# Design review: a nanobody against a Fic/DOC family protein

Target, a Fic/DOC family protein from Corynebacterium cystitidis (possibly one domain): MIVGDGWTHYYYPGTRLLKNKLGLRDPDELSRAEVALSAVRAATYRDKYRPTSFTFETMAHMHRWLFQDIYDWAGQVRTGPRTGVVVKEHDGKPQAYLPWSRLYTAVDYQFGMLADEHFLQHLGREELVGRLAFHWAEINLIHPFREGNRRTQLLFFSELLDRAGYELHLERLRFGNPEREEFIAARFEAMRTAESSRLESLLARLISAEDWE

Starting nanobody: QVQLVESGGGSVQAGGSLRLSCAASGTRHRIPAMGWFRQAPGKEREGVAALIHPLGLTYYADSVKGRFTVSLDNAKNTVYLQMNSLKPEDTALYYCAAGQSLNLNPLLEGAYNYWGQGTQVTVSA

Computed backbone of the complex, before any changes:
Amino acid sequence: MIVGDGWTHYYYPGTRLLKNKLGLRDPDELSRAEVALSAVRAATYRDKYRPTSFTFETMAHMHRWLFQDIYDWAGQVRTGPRTGVVVKEHDGKPQAYLPWSRLYTAVDYQFGMLADEHFLQHLGREELVGRLAFHWAEINLIHPFREGNRRTQLLFFSELLDRAGYELHLERLRFGNPEREEFIAARFEAMRTAESSRLESLLARLISAEDWE
Amino acid sequence: QVQLVESGGGSVQAGGSLRLSCAASGTRHRIPAMGWFRQAPGKEREGVAALIHPLGLTYYADSVKGRFTVSLDNAKNTVYLQMNSLKPEDTALYYCAAGQSLNLNPLLEGAYNYWGQGTQVTVSA
Repeated sequence: MIVGDGWTHYYYPGTRLLKNKLGLRDPDELSRAEVALSAVRAATYRDKYRPTSFTFETMAHMHRWLFQDIYDWAGQVRTGPRTGVVVKEHDGKPQAYLPWSRLYTAVDYQFGMLADEHFLQHLGREELVGRLAFHWAEINLIHPFREGNRRTQLLFFSELLDRAGYELHLERLRFGNPEREEFIAARFEAMRTAESSRLESLLARLISAEDWE
Repeated sequence: QVQLVESGGGSVQAGGSLRLSCAASGTRHRIPAMGWFRQAPGKEREGVAALIHPLGLTYYADSVKGRFTVSLDNAKNTVYLQMNSLKPEDTALYYCAAGQSLNLNPLLEGAYNYWGQGTQVTVSA
């Protein structure tokens, strides 16, 4: 049982710095190490794993894989904040993620819906992109991990699409590319409006059928 | 396709009550969100009441809080709007809506994929 707000325990005492397995106490060093180590893990995931189902357990395993070198809580659902919500700002507008008290129910519901849809396998392209945008926007709203939600989402949906016969062009979402900024904005718009059409339009441009000749 | 059928509209004097029903059928996907919207003549359609049943959340417009109650009969796949202490300004065409989103803004039309044809509520002074 976790006592208290479920959030303060993530930080070194008296700081706003995440406890980490590397012993780093400088925010910039932690950020650089996190980016570098998780990138290596993302690039090598397919050397070891070929998921055939896309459940929350699959997503949690991906999060553990990506962040196991850095955080003891890799692969675990966030434990808070038990009062209030996680808020992130985009263009000066705050957006709240799902409250902790609703996380397990929302995860069970949303991933159950994805399973009912056979993990979007065997859909025509138009239906696939629409349902992908919907599920992605909802999973982004849930925000199940303390950090690394975006990178875990990218891996999860890239692998889902690969099994469906599509490539998600992740290179177009690298830092500095305009489509990365559009991807961030589209996900915030879906949270703000409950409409995923902006995200759907972007995903339609980032996804291509794999050519098998 | 999902079909939504509203019933229970009608005419009532101010201070009266009505109960609207909306039965959903033909669902292909899980439908966690159900809501009621209304449109008075010459006005934009507005959200009145909604629920996101898996999360146990209900929402009401300020103009109806304390007077209206939204509820769900999961076994019948039917949402209800109990309208008490009705006022002439509640006169409108009332629409049932259903949506797949768990989004926290369920009084916005964007949360809803499916709409009924509407049922008229008329409240006379």

The site was largely helical, with target Y109 meeting all three CDRs. CDR1 lay along target Y109 to E117, CDR2 covered target R102 and A106, and CDR3 reached target R131, E138 and A190 to A194. Numbering is sequential along each chain and follows no antibody scheme.

Every structure and binding outcome here was predicted by computation, not measured. Each trial modified the best design so far, and its mutations were kept only if it came out ahead.

## Trial 1: P32→Q, L57→F, L102→I

Binder P32 lay against target Y109, and binder L57 against target R102. In CDR3, L102 touched target A106 and Y109, its backbone hydrogen-bonding to target E138.

The variant came out behind in the prediction. Q32 and I102 still met target Y109, but F57 had no stable contact, and binder H29 and P54 lost theirs. Those losses may have outweighed new contacts, including those of I102 with target L141 and I142.

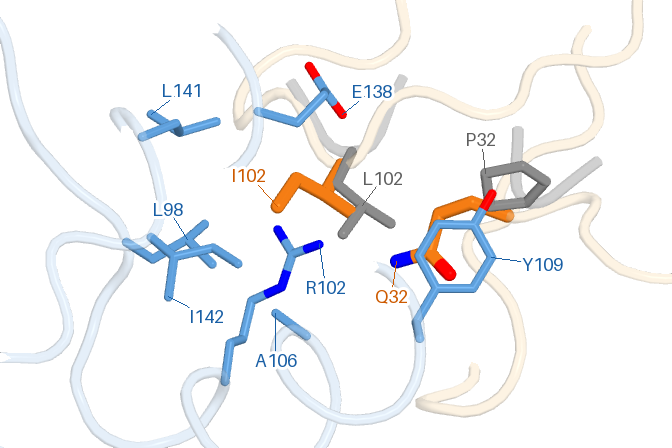
L102→I and P32→Q near target Y109, E138 and I142, with old side chains gray, new ones orange and target residues blue. Throughout, dashed lines are the polar contacts of just the one model drawn; some don't hold up in repeat predictions, and the text doesn't count them.

## Trial 2: L55→Y, N103→V, A111→L

CDR2's L55 rested on target R102 and A106. In CDR3, N103 hydrogen-bonded to the backbone of target A190 and M191, while A111 grazed target T193 and A194.

This combination fell far behind. It could not be placed reliably on the target, so contacts offered no explanation, although valine cannot make asparagine's side-chain hydrogen bonds.

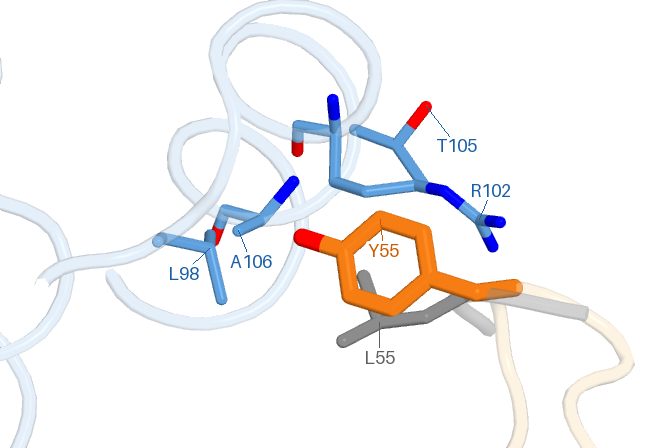
L55→Y, laid onto the earlier design's pose, near target R102, T105 and A106.

## Trial 3: R30→T

R30 in CDR1 lay along target Y109, G112 and M113 and formed a salt bridge with target D116.

The prediction put threonine behind. It held no lasting contact, and binder H29 let go of target E117. The short, neutral side chain probably could not replace arginine's reach.

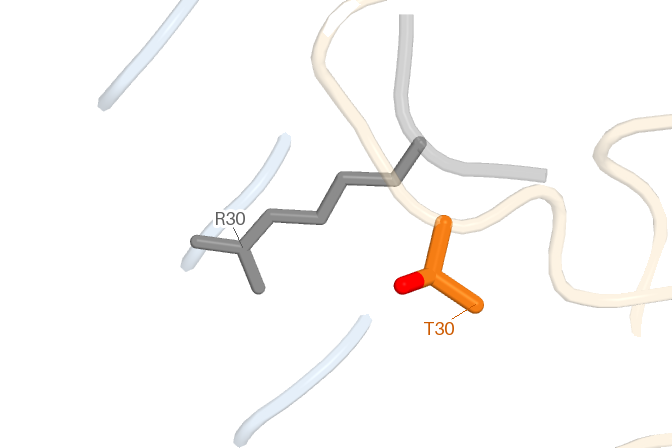
R30→T, with the old binder laid onto the new pose.

## Trial 4: L102→F

Binder L102, seated against target A106 and Y109, became aromatic.

The mutation came out behind. F102 kept the same partners, but neighboring N103 lost its hydrogen bond to target A190, suggesting that the larger ring nudged CDR3 out of position.

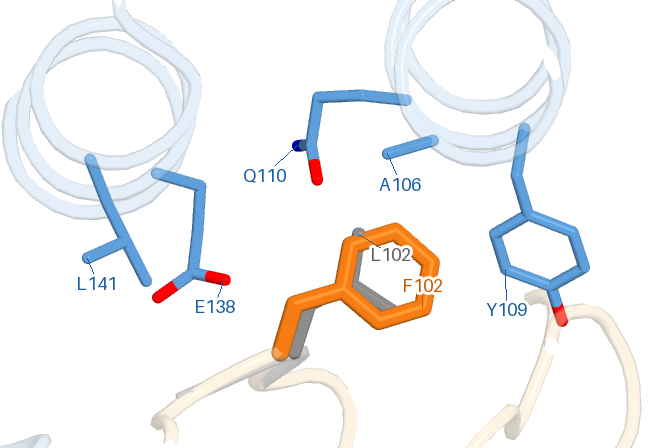
L102→F near target A106, Y109 and E138.

## Trial 5: L102→A, N103→F, L104→Y

Along CDR3, L102 touched target A106, Y109 and E138, N103 bonded to target A190 and M191, and L104 brushed target Y97 to P99.

The result was far behind, and the pose shifted. F103 moved to target A106 and E138, while Y104 took over the region around target A190. CDR2 lost packing against target R102 and A106. Redistributing bulk along CDR3 apparently reseated the binder at CDR2's expense.

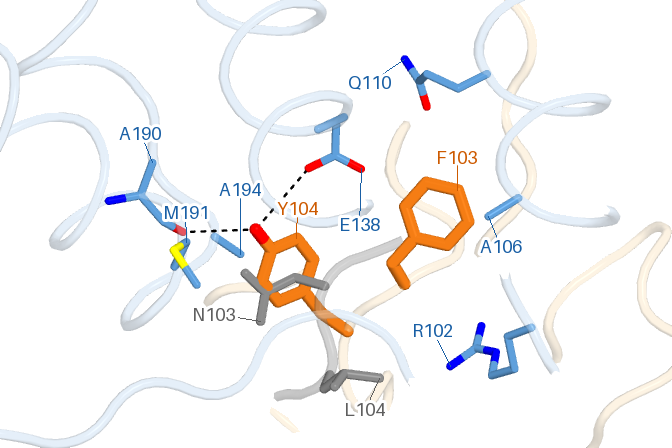
N103→F and L104→Y near target A106, E138, A190 and M191.

## Trial 6: R30→H, L57→M, P106→A

Binder R30 paired with target D116, binder L57 touched target R102, and CDR3's P106 had no regular partner.

The variant came out ahead, and all three mutations were carried forward. H30 lay on target M113 and hydrogen-bonded to target D116, while M57 stayed on target R102. Binder H29 lost target E117, but binder N105 gained a hydrogen bond to the backbone of target M191. A106 stayed off the target, though removing proline may have let its neighbor settle. No mutation could be credited individually.

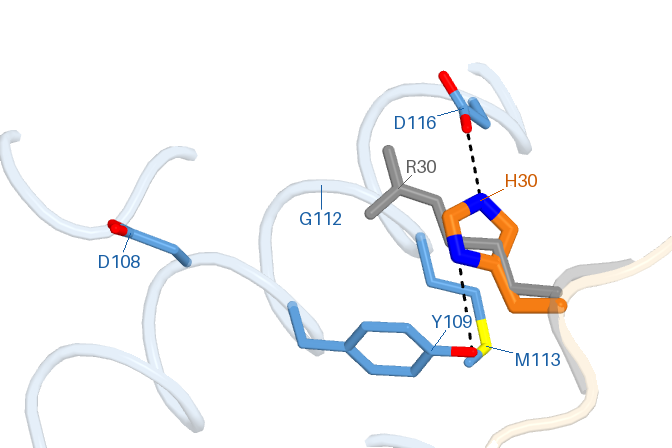
R30→H near target Y109, M113 and D116.

## Trial 7: L55→I

Binder L55 covered target R102, T105 and A106, its backbone hydrogen-bonding to that arginine.

The prediction was about level, so leucine stayed. Isoleucine reproduced those contacts, and binder P54 added a backbone bond to target T105. This patch seemed to accept either isomer.

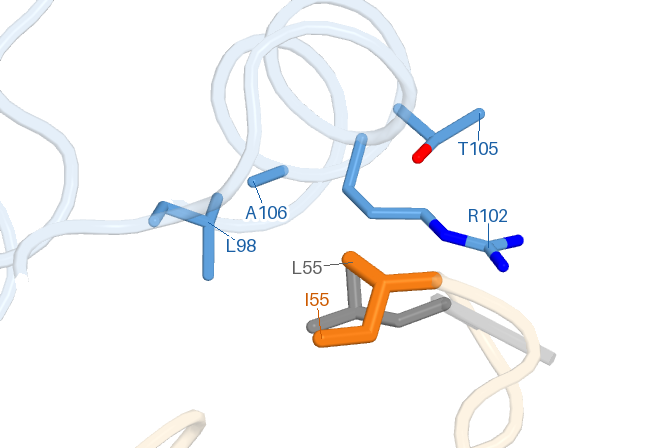
L55→I near target R102, T105 and A106.

## Trial 8: H30→L, N103→I

Binder H30 met target M113 and D116, and binder N103 bonded to the backbone of target A190 and M191.

The pair landed far behind. L30 disengaged, and I103 touched target M191, T193 and A194 without hydrogen bonding. Bonds from binder Q100 to target R131 and binder N105 to target M191 also disappeared. Hydrocarbon side chains probably served these polar partners poorly, though the mutations' effects could not be separated.

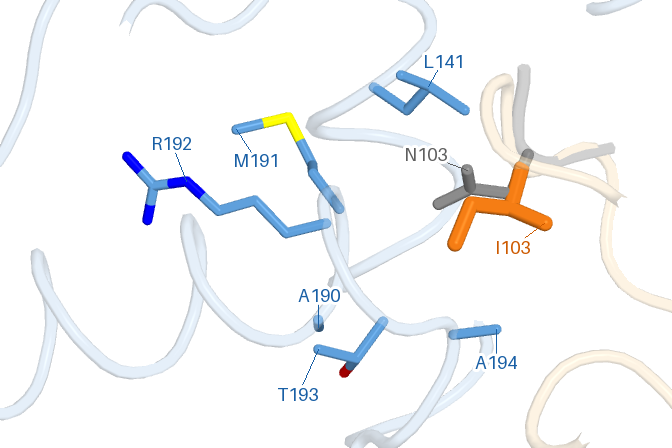
N103→I near target A190, M191 and A194.

## Trial 9: S101→I, G110→K

In CDR3, S101 hydrogen-bonded to target E138, and G110 skimmed target T193 to E195.

These mutations came out far behind. K110 reached target E195, but I101 made only glancing contact with target F134 and E138. Replacing a hydroxyl with hydrocarbon beside a carboxylate was a plausible cause, although lysine may have contributed.

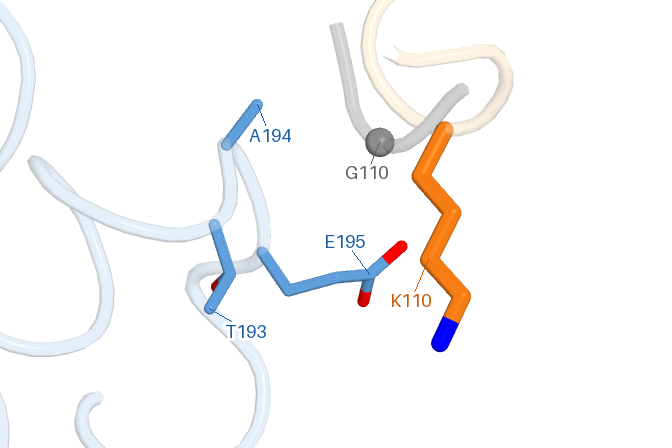
G110→K near target T193, A194 and E195.

## Trial 10: H30→M, I31→G

In CDR1, H30 engaged target M113 and D116, while I31 lightly touched target Y109.

The variant finished behind the best design so far. Neither new residue held a contact. Losing histidine's hydrogen bond probably mattered, and glycine may also have loosened the loop.

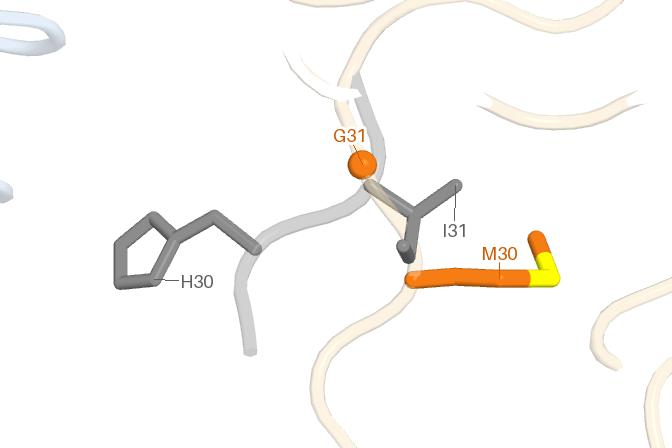
H30→M and I31→G, with the old binder laid onto the new pose.

## Trial 11: L55→I, L104→F, G110→L

Binder L55 lay on target R102, T105 and A106. In CDR3, L104 met target L98, and G110 grazed target T193 to E195.

The prediction placed this set behind. I55 kept its contacts, F104 spread across target A96 to P99, and L110 met target T193, which binder L108 lost. Hydrogen bonds from binder H30 to target D116 and binder Q100 to target R131 broke. Since L55→I alone had been neutral, the added CDR3 bulk was the likelier cause.

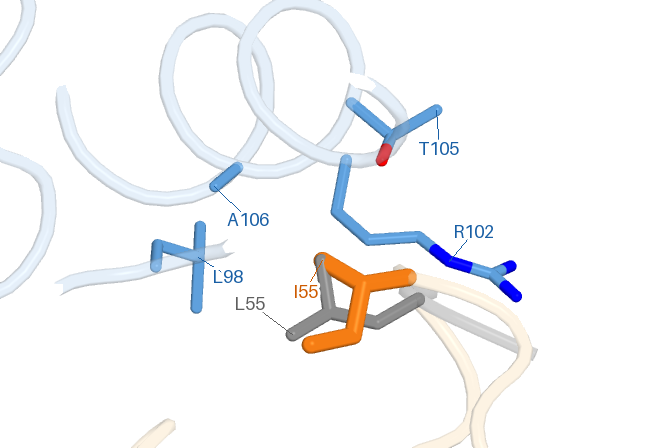
L55→I near target L98, R102, T105 and A106.

## Trial 12: H30→D, L55→R, L102→M

Binder H30 bonded to target D116, binder L55 rested on target R102, and binder L102 touched target A106 and Y109.

This variant came out far behind, with no dependable pose from which to read contacts. Repulsion was one possibility, since the earlier pose would put aspartate near target D116 and arginine near target R102.

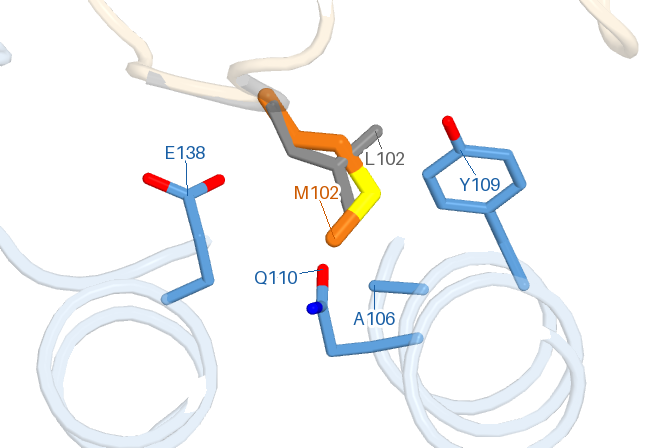
L102→M with target A106, Y109, Q110 and E138.

## Trial 13: H29→K, P54→V

CDR1's H29 had no stable contact at this stage, and CDR2's P54 lay against target Y109.

Together the mutations came out ahead and were kept. K29 formed a salt bridge with target D116, V54 stayed on target Y109, and binder H30 gained a backbone hydrogen bond to that tyrosine. The charge pair was a plausible benefit, but neither mutation was tested alone.

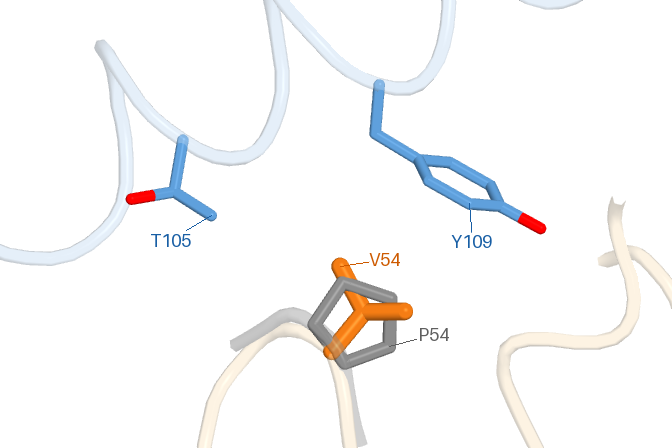
P54→V near target T105 and Y109.

## Trial 14: K29→R

Binder K29, salt-bridged to target D116, was exchanged for another cation.

The designs were roughly tied in the prediction, and lysine remained. R29 only brushed target D116, suggesting that nearby positive charge might suffice, or that the bridge itself contributed little.

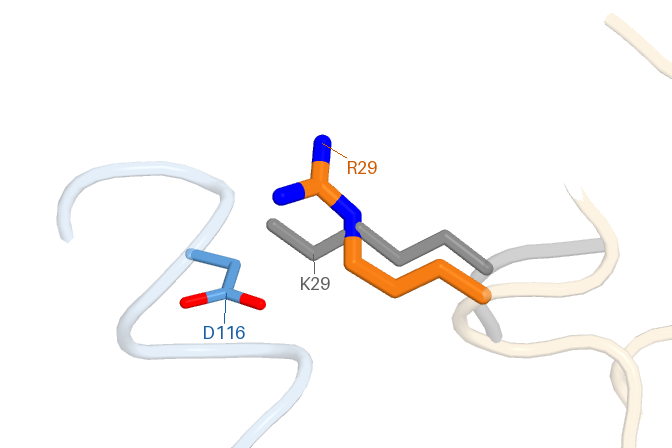
K29→R near target D116.

## Trial 15: H30→R, N105→G

Binder H30 contacted target Y109, M113 and D116, and binder N105 hydrogen-bonded to the backbone of target M191 and R192.

This pairing fell behind. Neither replacement kept a contact, although binder Q100 picked up target Y109 and M113. Arginine did not recover its original salt bridge, perhaps because binder K29 now served target D116, and glycine lacked the amide that had suited the target backbone.

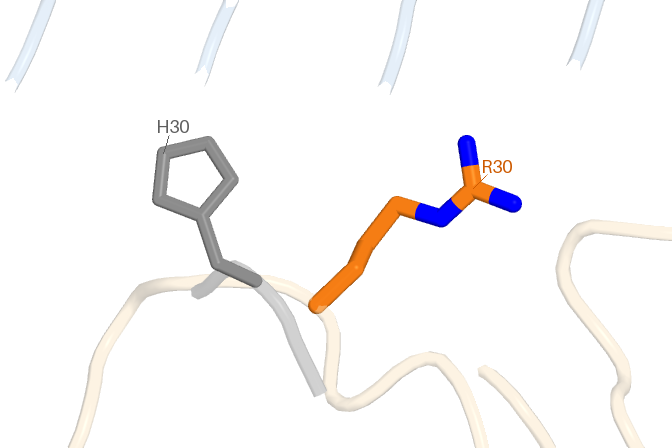
H30→R, with the old binder laid onto the new pose.

## Trial 16: P32→G

CDR1's P32 rested its ring against target Y109.

Glycine came out ahead in the prediction and was carried forward. The backbones of binder G32 and Q100 now hydrogen-bonded to target Y109, replacing the bond from binder I31, and Q100 also touched target M113. Removing proline's ring frees a backbone NH and makes room, which probably let both loops close around the tyrosine.

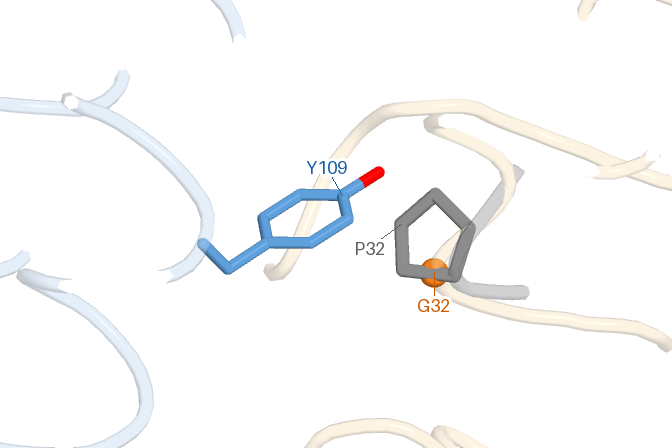
P32→G near target Y109.

## Trial 17: G32→N, L102→I, G110→D

Binder G32 bonded to target Y109. In CDR3, L102 touched target A106 and Y109, and G110 skimmed target T193 to E195.

The combination came out behind. N32 touched target Y109 without the backbone bond, I102 traded target A106 for target I142, and D110 met the like-charged target E195. Crowding at the tyrosine, altered packing or repulsion could each have contributed.

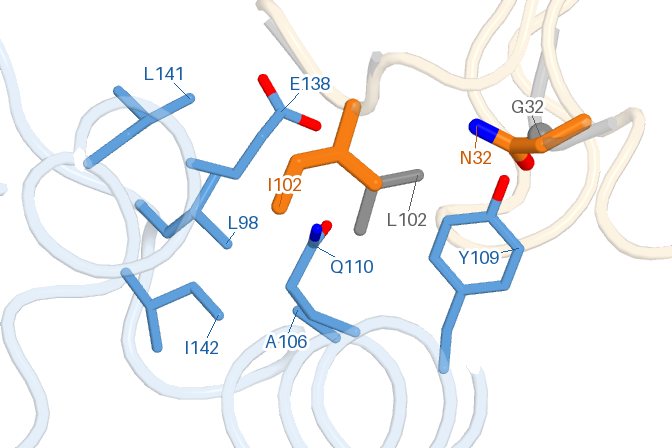
L102→I and G32→N near target A106, Y109, E138 and I142.

## The best design and what the target favors

The best design came from trial 16 and carried H29→K, R30→H, P32→G, P54→V, L57→M and P106→A. It came out far ahead of the start, with a confidently predicted interface.

Final nanobody: QVQLVESGGGSVQAGGSLRLSCAASGTRKHIGAMGWFRQAPGKEREGVAALIHVLGMTYYADSVKGRFTVSLDNAKNTVYLQMNSLKPEDTALYYCAAGQSLNLNALLEGAYNYWGQGTQVTVSA

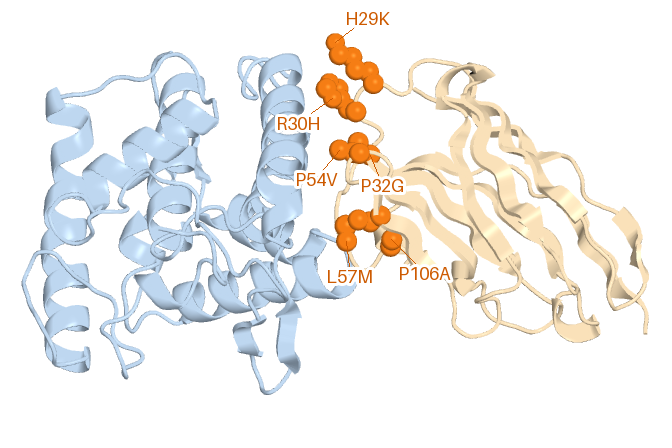
The final complex, with the target pale blue, the binder pale orange and side chains that differ from the start as orange spheres.

The predictions favored a close fit around target Y109, with glycine at binder position 32, compact valine at 54 and leucine at 102. Toward target R102, they accepted leucine or isoleucine at binder position 55 and flexible methionine at 57. Beside target D116, they favored a cation at binder position 29 with histidine at 30.

In CDR3, the favored designs kept polar side chains: Q100 for target R131, S101 for target E138, and N103 and N105 for the target backbone from A190 to R192. The predictions argued against hydrophobic replacements at binder positions 30, 101 and 103, added bulk at 102, 104 and 110, and like charges facing each other. Among these preferences, those for G32 over proline and L102 over phenylalanine were isolated by single mutations, while most others were inferred from combinations.